Side chain choices in a minibinder for guanylate kinase

The target is guanylate kinase from Mycoplasmatota.

Target sequence: MLVLIGPSASGKTESAKIMINRYPISRVVTCTTRKKRINEIDGFDYHFVTKTKFNQLKKDGFFLETAMYNNNFYGTPKNELADDKFIILEPQGLHSFLEKSDCQIVAIFLKTKESTRIKRMKLRKDHPEDIKKRIKADREEFNLKKISGLDLVIDTNEVTLSELADKIYFSYLEILEKKKLCGKQLSLF

Starting binder sequence: MDPEAAKARIKARIVAEGLDARMLVAVGLDRSDPRETNLYKVTVAILRPDDATGTRLHFVLVQQIRLDGSPDDEERVVDAGIAAARRLQ

A model of the two together, with the target as the first chain:
Amino acid sequence: MLVLIGPSASGKTESAKIMINRYPISRVVTCTTRKKRINEIDGFDYHFVTKTKFNQLKKDGFFLETAMYNNNFYGTPKNELADDKFIILEPQGLHSFLEKSDCQIVAIFLKTKESTRIKRMKLRKDHPEDIKKRIKADREEFNLKKISGLDLVIDTNEVTLSELADKIYFSYLEILEKKKLCGKQLSLF
Amino acid sequence: MDPEAAKARIKARIVAEGLDARMLVAVGLDRSDPRETNLYKVTVAILRPDDATGTRLHFVLVQQIRLDGSPDDEERVVDAGIAAARRLQ
Repeated sequence: MLVLIGPSASGKTESAKIMINRYPISRVVTCTTRKKRINEIDGFDYHFVTKTKFNQLKKDGFFLETAMYNNNFYGTPKNELADDKFIILEPQGLHSFLEKSDCQIVAIFLKTKESTRIKRMKLRKDHPEDIKKRIKADREEFNLKKISGLDLVIDTNEVTLSELADKIYFSYLEILEKKKLCGKQLSLF
Repeated sequence: MDPEAAKARIKARIVAEGLDARMLVAVGLDRSDPRETNLYKVTVAILRPDDATGTRLHFVLVQQIRLDGSPDDEERVVDAGIAAARRLQ
């Protein structure tokens, strides 16, 4: 499974959209107790479940992790993790996935200069005080020196979103293949 | 149908036909529409340097193929992949 990690305005969401369109990879679909919106599709946007069903699944150990937001539960099903799946995580979430996942994890960090990220936020018309707060938070949250378990760091400052999507996907496949070969060394004696 | 077996066959035929051996191949289920259950994506890509900047450029061709569970499904995927590779050459 691919894990993408990157600060605000790193291009992770935009490159992921291009990657989904080009390659046979899809986003991990989480369970939620939030009501489905009219434009959402069950099993694609979320697995929409009742609170009763969610609690039963949690008791059964179905979820790798769970969270609560605005009085609704969110949970990552263990069976959503596969070689043809990706998820965008914060760095603190990576440790949980590395510990609990039964499939191979490939963690790729998108490194973008702070000046480039600020420029992108301004082009999006983000409020100056919100930009300042986000940059300060990202310095602590996305400090590379404090993140363990990364397989690759990609510098995004000199590539297009199209090139970034291709680089992410084929780097993922290469690293995944190497990990599977190492994991397949068996003693027959 | 086994996507890894199809990928390996496409790569082997790229070499056997004298096409660019640096071509990258991806094969798997296309899950972009949840109403589709047997749609596969076969992607061939090539890295080529940009003469002006030395920056690599990706040329990508995506093929979508619906499989019906027949015994020739893998051959159909391999044929789609090699057809894409010939077009990128």

All structures here are predicted, and each outcome comes from comparing computed interfaces rather than from measurement.

The first variant changes binder threonine 55 to arginine, and the modelled interface improves. Neither side chain holds a consistent contact with the target, so the contacts leave the gain unexplained. This variant becomes the reference, the best design so far, on which new mutations are made and judged.

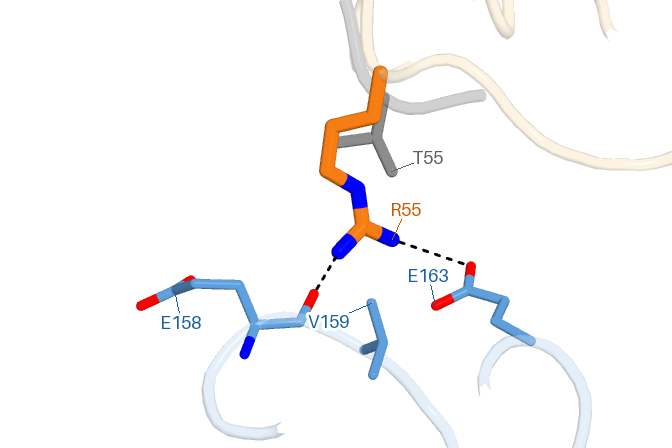
Threonine 55 to arginine, with the old side chain in gray, the new one in orange, and target Glu158, Val159 and Glu163 in blue. Each close-up shows one of several predicted models, with close polar atoms joined by dashes; the text counts only contacts that most of the models share.

Mutating binder arginine 31 to asparagine is strongly disfavored by the calculation. From its loop, arginine lies against target Ser26 and forms a salt bridge with target Asp84. With the short, neutral asparagine, the binder cannot be placed reliably, plausibly because that bridge is lost.

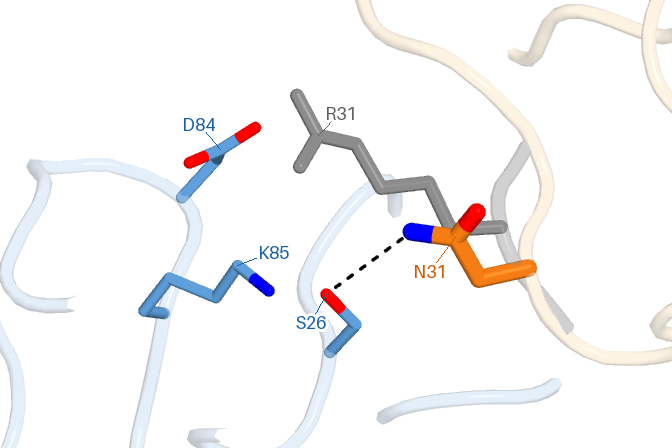
Arginine 31 to asparagine, with target Ser26, Asp84 and Lys85.

With binder alanine 45 changed to serine, the modelled interface deteriorates. Alanine, on the second strand, has no persistent partner in the reference, whereas serine meets target Phe170. A hydroxyl may be a poor neighbor for that nonpolar ring: an added contact need not be a useful one.

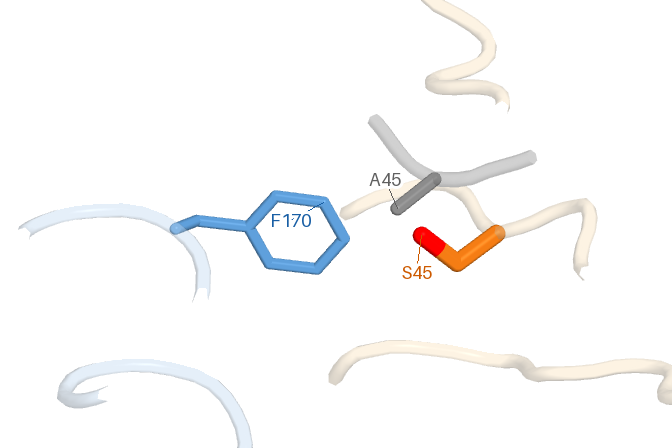
Alanine 45 to serine, beside target Phe170.

Changing binder arginine 55 to methionine leaves the modelled interface about as good as before. Neither residue engages the target consistently, and the tie suggests that positive charge is not essential here. The reference keeps Arg55.

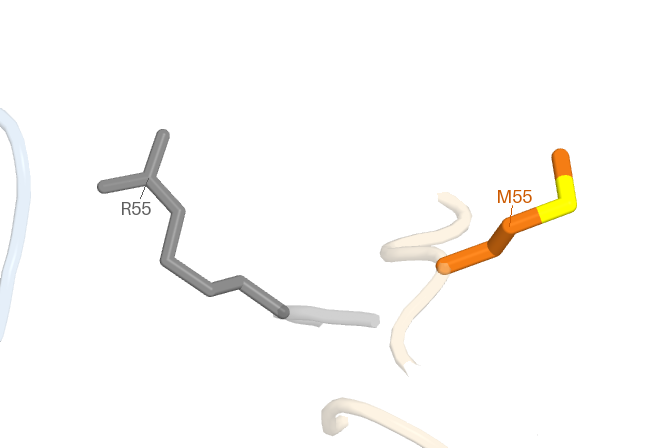
Arginine 55 to methionine, with the old binder laid onto the new pose and no target residue near enough to draw.

The calculation strongly disfavors binder valine 27 to glutamate. Valine, on the first strand, only grazes target Pro24, yet the variant has no dependable binding pose. Replacing a good strand former with a charged residue may disturb the binder's sheet or its fit to the target.

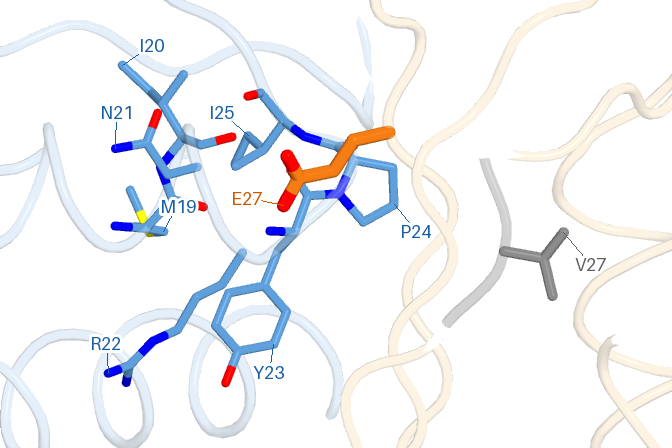
Valine 27 to glutamate, laid onto the reference pose, with target Met19 through Ile25.

When binder valine 62 becomes glutamate, the modelled interface deteriorates sharply. Valine, on the third strand, brushes target Arg22, and with glutamate the placement becomes uncertain. A nearby arginine does not guarantee a salt bridge, and partly burying an acid may cost more than it returns.

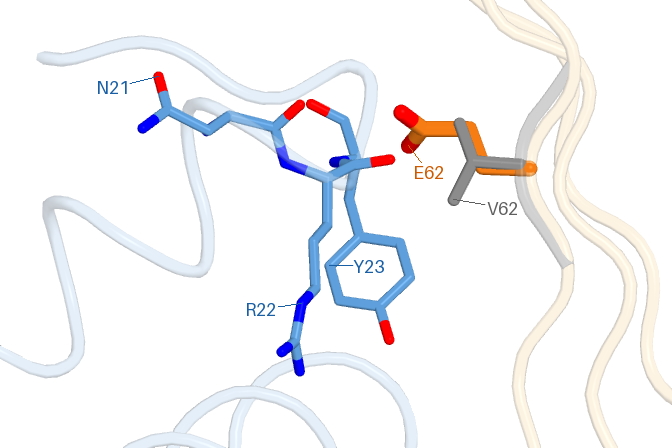
Valine 62 to glutamate, laid onto the reference pose, with target Asn21, Arg22 and Tyr23.

Binder valine 60 to glutamate is disfavored. Valine lightly touches target Asp166, while glutamate finds no lasting partner, perhaps because the acids repel. The binder shifts, gaining a salt bridge from its Lys11 to target Glu177, but its Leu24, Thr43 and His58 lose contacts with target Phe170, Arg22 and Asp166, respectively.

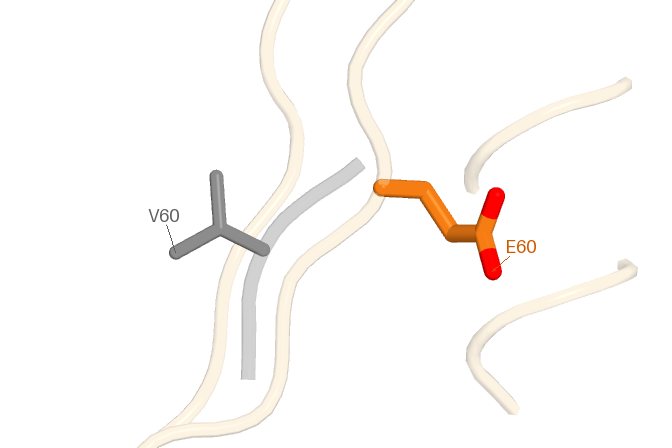
Valine 60 to glutamate, with the old binder laid onto the new pose and no target residue near enough to draw.

Changing binder lysine 41 to glutamine makes the modelled interface deteriorate greatly. Lysine, on the second strand, rests against target Tyr23 and hydrogen bonds to the backbone of target Ile20 and Asn21. Glutamine yields no trustworthy pose, possibly because it puts a polar amide where lysine offers a hydrocarbon stem.

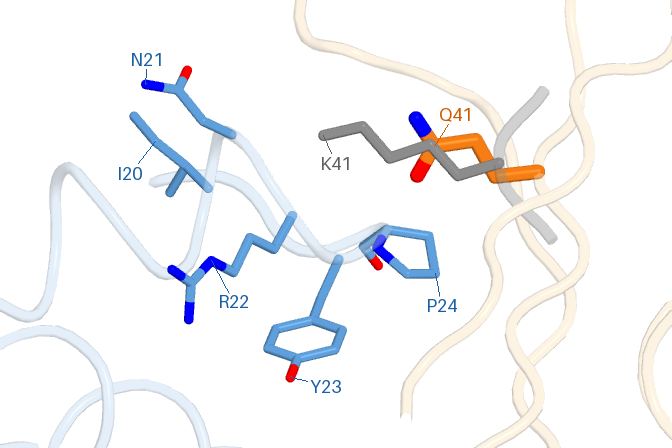
Lysine 41 to glutamine, with target Ile20 through Pro24.

Binder lysine 41 to arginine is also strongly disfavored. The charge is preserved, but lysine's contacts give way to an uncertain placement. Charge alone is therefore insufficient, and the broad guanidinium group may not fit where a slim amine does.

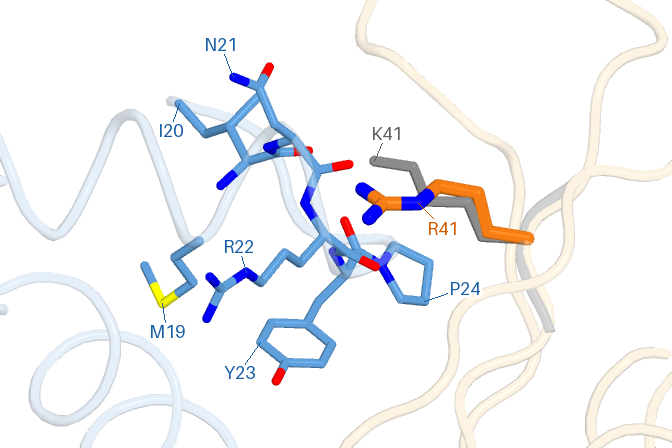
Lysine 41 to arginine, laid onto the reference pose, with target Met19 through Pro24.

On mutating binder arginine 31 to lysine, the modelled interface deteriorates sharply. Lysine retains the salt bridge to target Asp84 but loses arginine's packing against that residue and target Ser26. Together with the asparagine result, this suggests that arginine's reach and flat head matter beyond its charge.

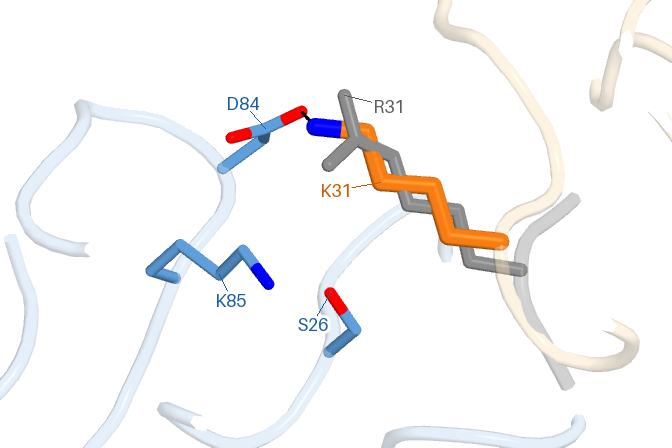
Arginine 31 to lysine, with target Ser26, Asp84 and Lys85.

Binder lysine 41 to methionine is roughly neutral in the calculation. Methionine gives up the backbone hydrogen bonds but lies along target Arg22, Tyr23 and Pro24, and binder Leu47 now meets target Asp166. Packing seems able to compensate, and a slender, largely nonpolar chain may be what separates lysine and methionine from glutamine and arginine. Lys41 stays in the reference.

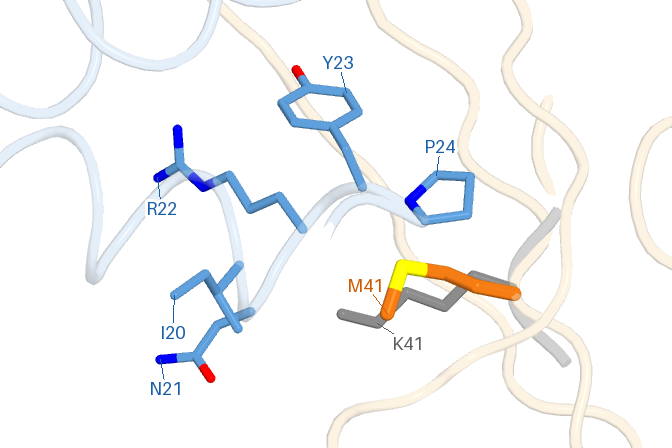
Lysine 41 to methionine, with target Ile20 through Pro24.

Mutating binder glycine 28 to tyrosine is heavily disfavored. Glycine makes only glancing contact with target Pro24, and the variant has no well-defined pose. There is probably no room for a ring at this point on the first strand.

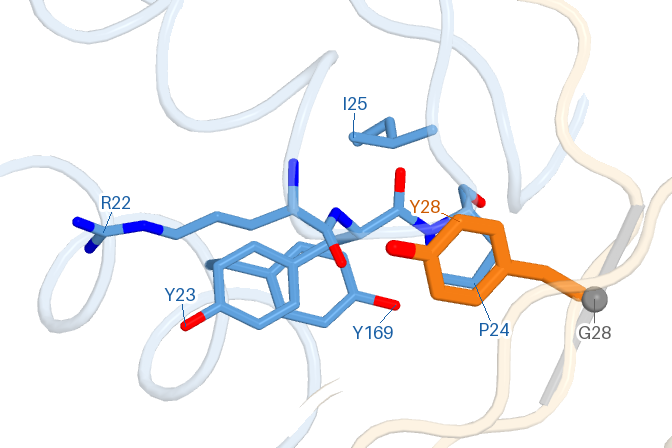
Glycine 28 to tyrosine, laid onto the reference pose, with target Arg22 through Ile25 and Tyr169.

With binder serine 32 changed to phenylalanine, the modelled interface deteriorates greatly. Serine skims target Phe44, whereas phenylalanine sits against a different patch, target Ile20 and Asn21. The change of partners suggests that the bulky ring cannot be housed in the loop's original arrangement.

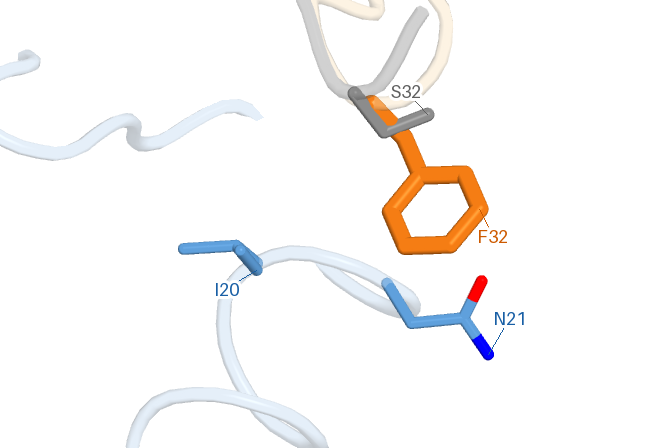
Serine 32 to phenylalanine, with target Ile20 and Asn21.

The calculation strongly disfavors binder threonine 43 to tyrosine. Threonine, on the second strand, hydrogen bonds to the backbone of target Arg22 and nestles against target Tyr23. Tyrosine leaves the pose unresolved, probably because it is too large for this space.

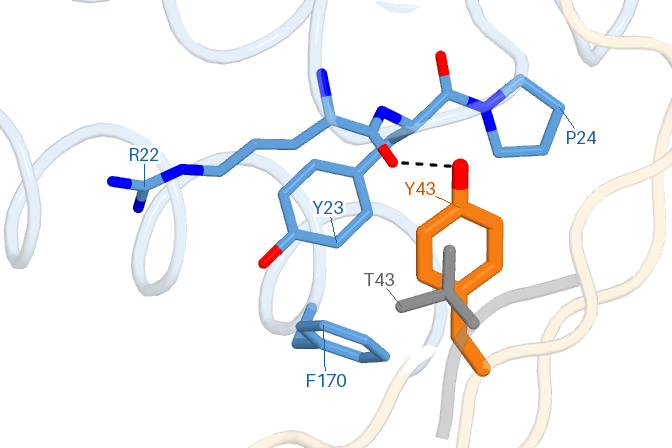
Threonine 43 to tyrosine, with target Arg22, Tyr23, Pro24 and Phe170.

When binder histidine 58 becomes glutamine, the modelled interface deteriorates sharply. Both residues lie against target Asp166, so the contacts do not account for the difference. One possibility is that a flat ring fills this third-strand site better than a flexible amide.

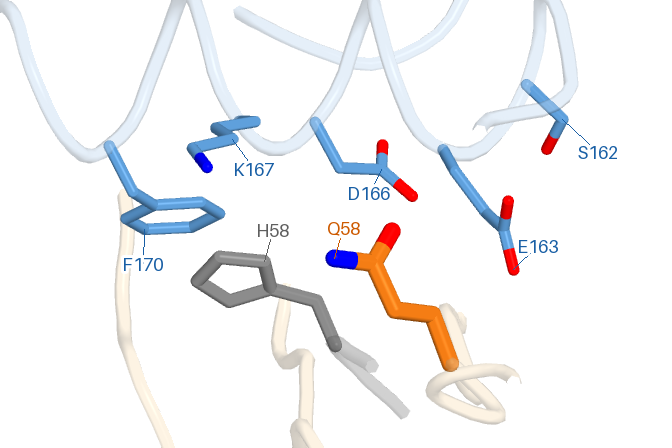
Histidine 58 to glutamine, with target Ser162, Glu163, Asp166, Lys167 and Phe170.

Binder histidine 58 to tyrosine is favored by the calculation. Tyrosine keeps the contact with target Asp166 and also reaches target Phe170, a turn further along the helix. The larger ring plausibly covers more of this surface than histidine or glutamine can. Tyr58 joins Arg55 in the reference.

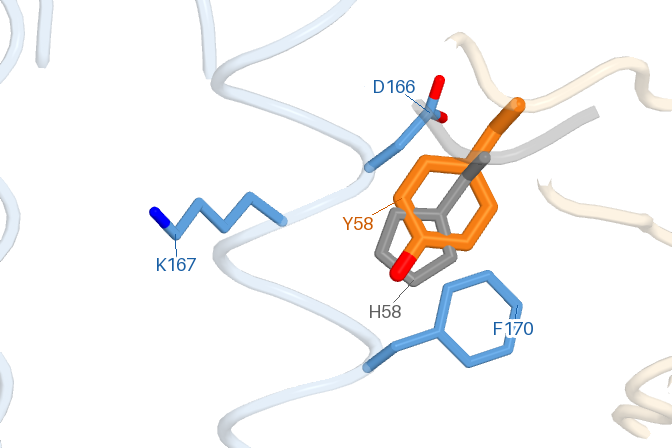
Histidine 58 to tyrosine, with target Asp166, Lys167 and Phe170.

Changing binder threonine 43 to valine improves the modelled interface. Valine forfeits the hydrogen bond to target Arg22 but touches target Phe170 as well as Tyr23. Binder Lys41 now bonds to the backbone of target Arg22 instead of Ile20, while binder Leu24 gains contact with target Glu174 and binder Tyr58 with target Lys167. Valine has threonine's compact shape with a methyl in place of the hydroxyl, which likely suits these aromatic neighbors without tyrosine's bulk. Val43 enters the reference.

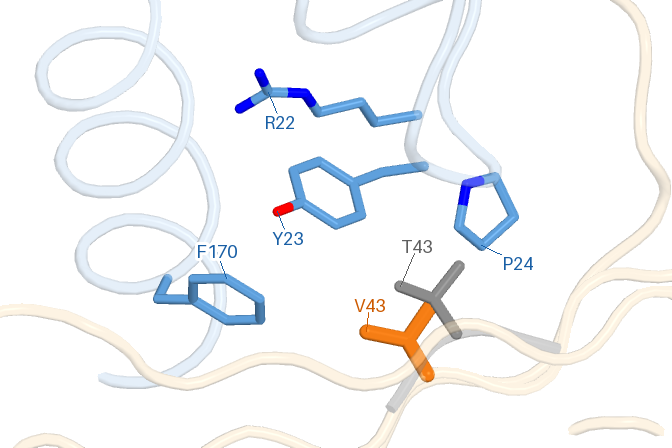
Threonine 43 to valine, with target Arg22, Tyr23, Pro24 and Phe170.

The best design overall combines threonine 55 to arginine, histidine 58 to tyrosine and threonine 43 to valine. The calculation strongly favors it over the start, and its interface is predicted with confidence.

Final binder sequence: MDPEAAKARIKARIVAEGLDARMLVAVGLDRSDPRETNLYKVVVAILRPDDATGRRLYFVLVQQIRLDGSPDDEERVVDAGIAAARRLQ

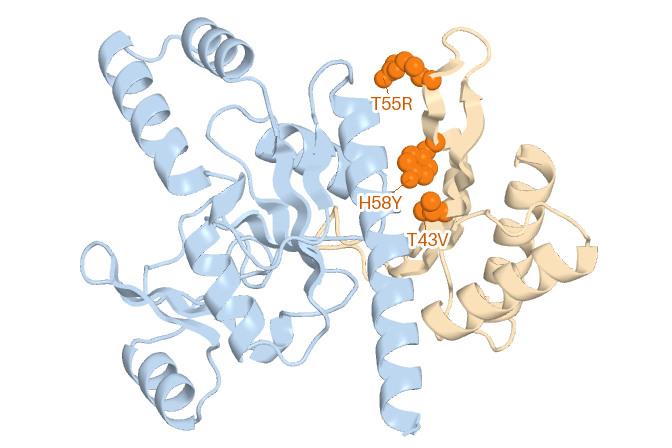
The whole final complex, with the target in pale blue, the binder in pale orange and the side chains that differ from the start as orange spheres.

Against this target, the predictions favor a sheet that presents nonpolar side chains to target Tyr23, Tyr169 and Phe170. Binder Leu24, Ala26, Val43, Ala45, Val60 and Val62 supply that surface. Binder position 58 does best with an aromatic ring, and in the final model its tyrosine also hydrogen bonds to target Glu174.

Around this patch, the predictions favor arginine at binder position 31, paired with target Asp84, and a slender lysine or methionine at binder position 41, beside target Tyr23. Binder Arg55 reaches target Glu163 and the backbone of target Glu158 in the final model, although methionine does about as well in the earlier comparison. The calculations argue against glutamate at binder positions 27, 60 and 62, large rings at 28, 32 and 43, and serine at 45. They also warn against treating lysine and arginine as interchangeable at binder positions 31 and 41, where shape appears to matter beyond charge.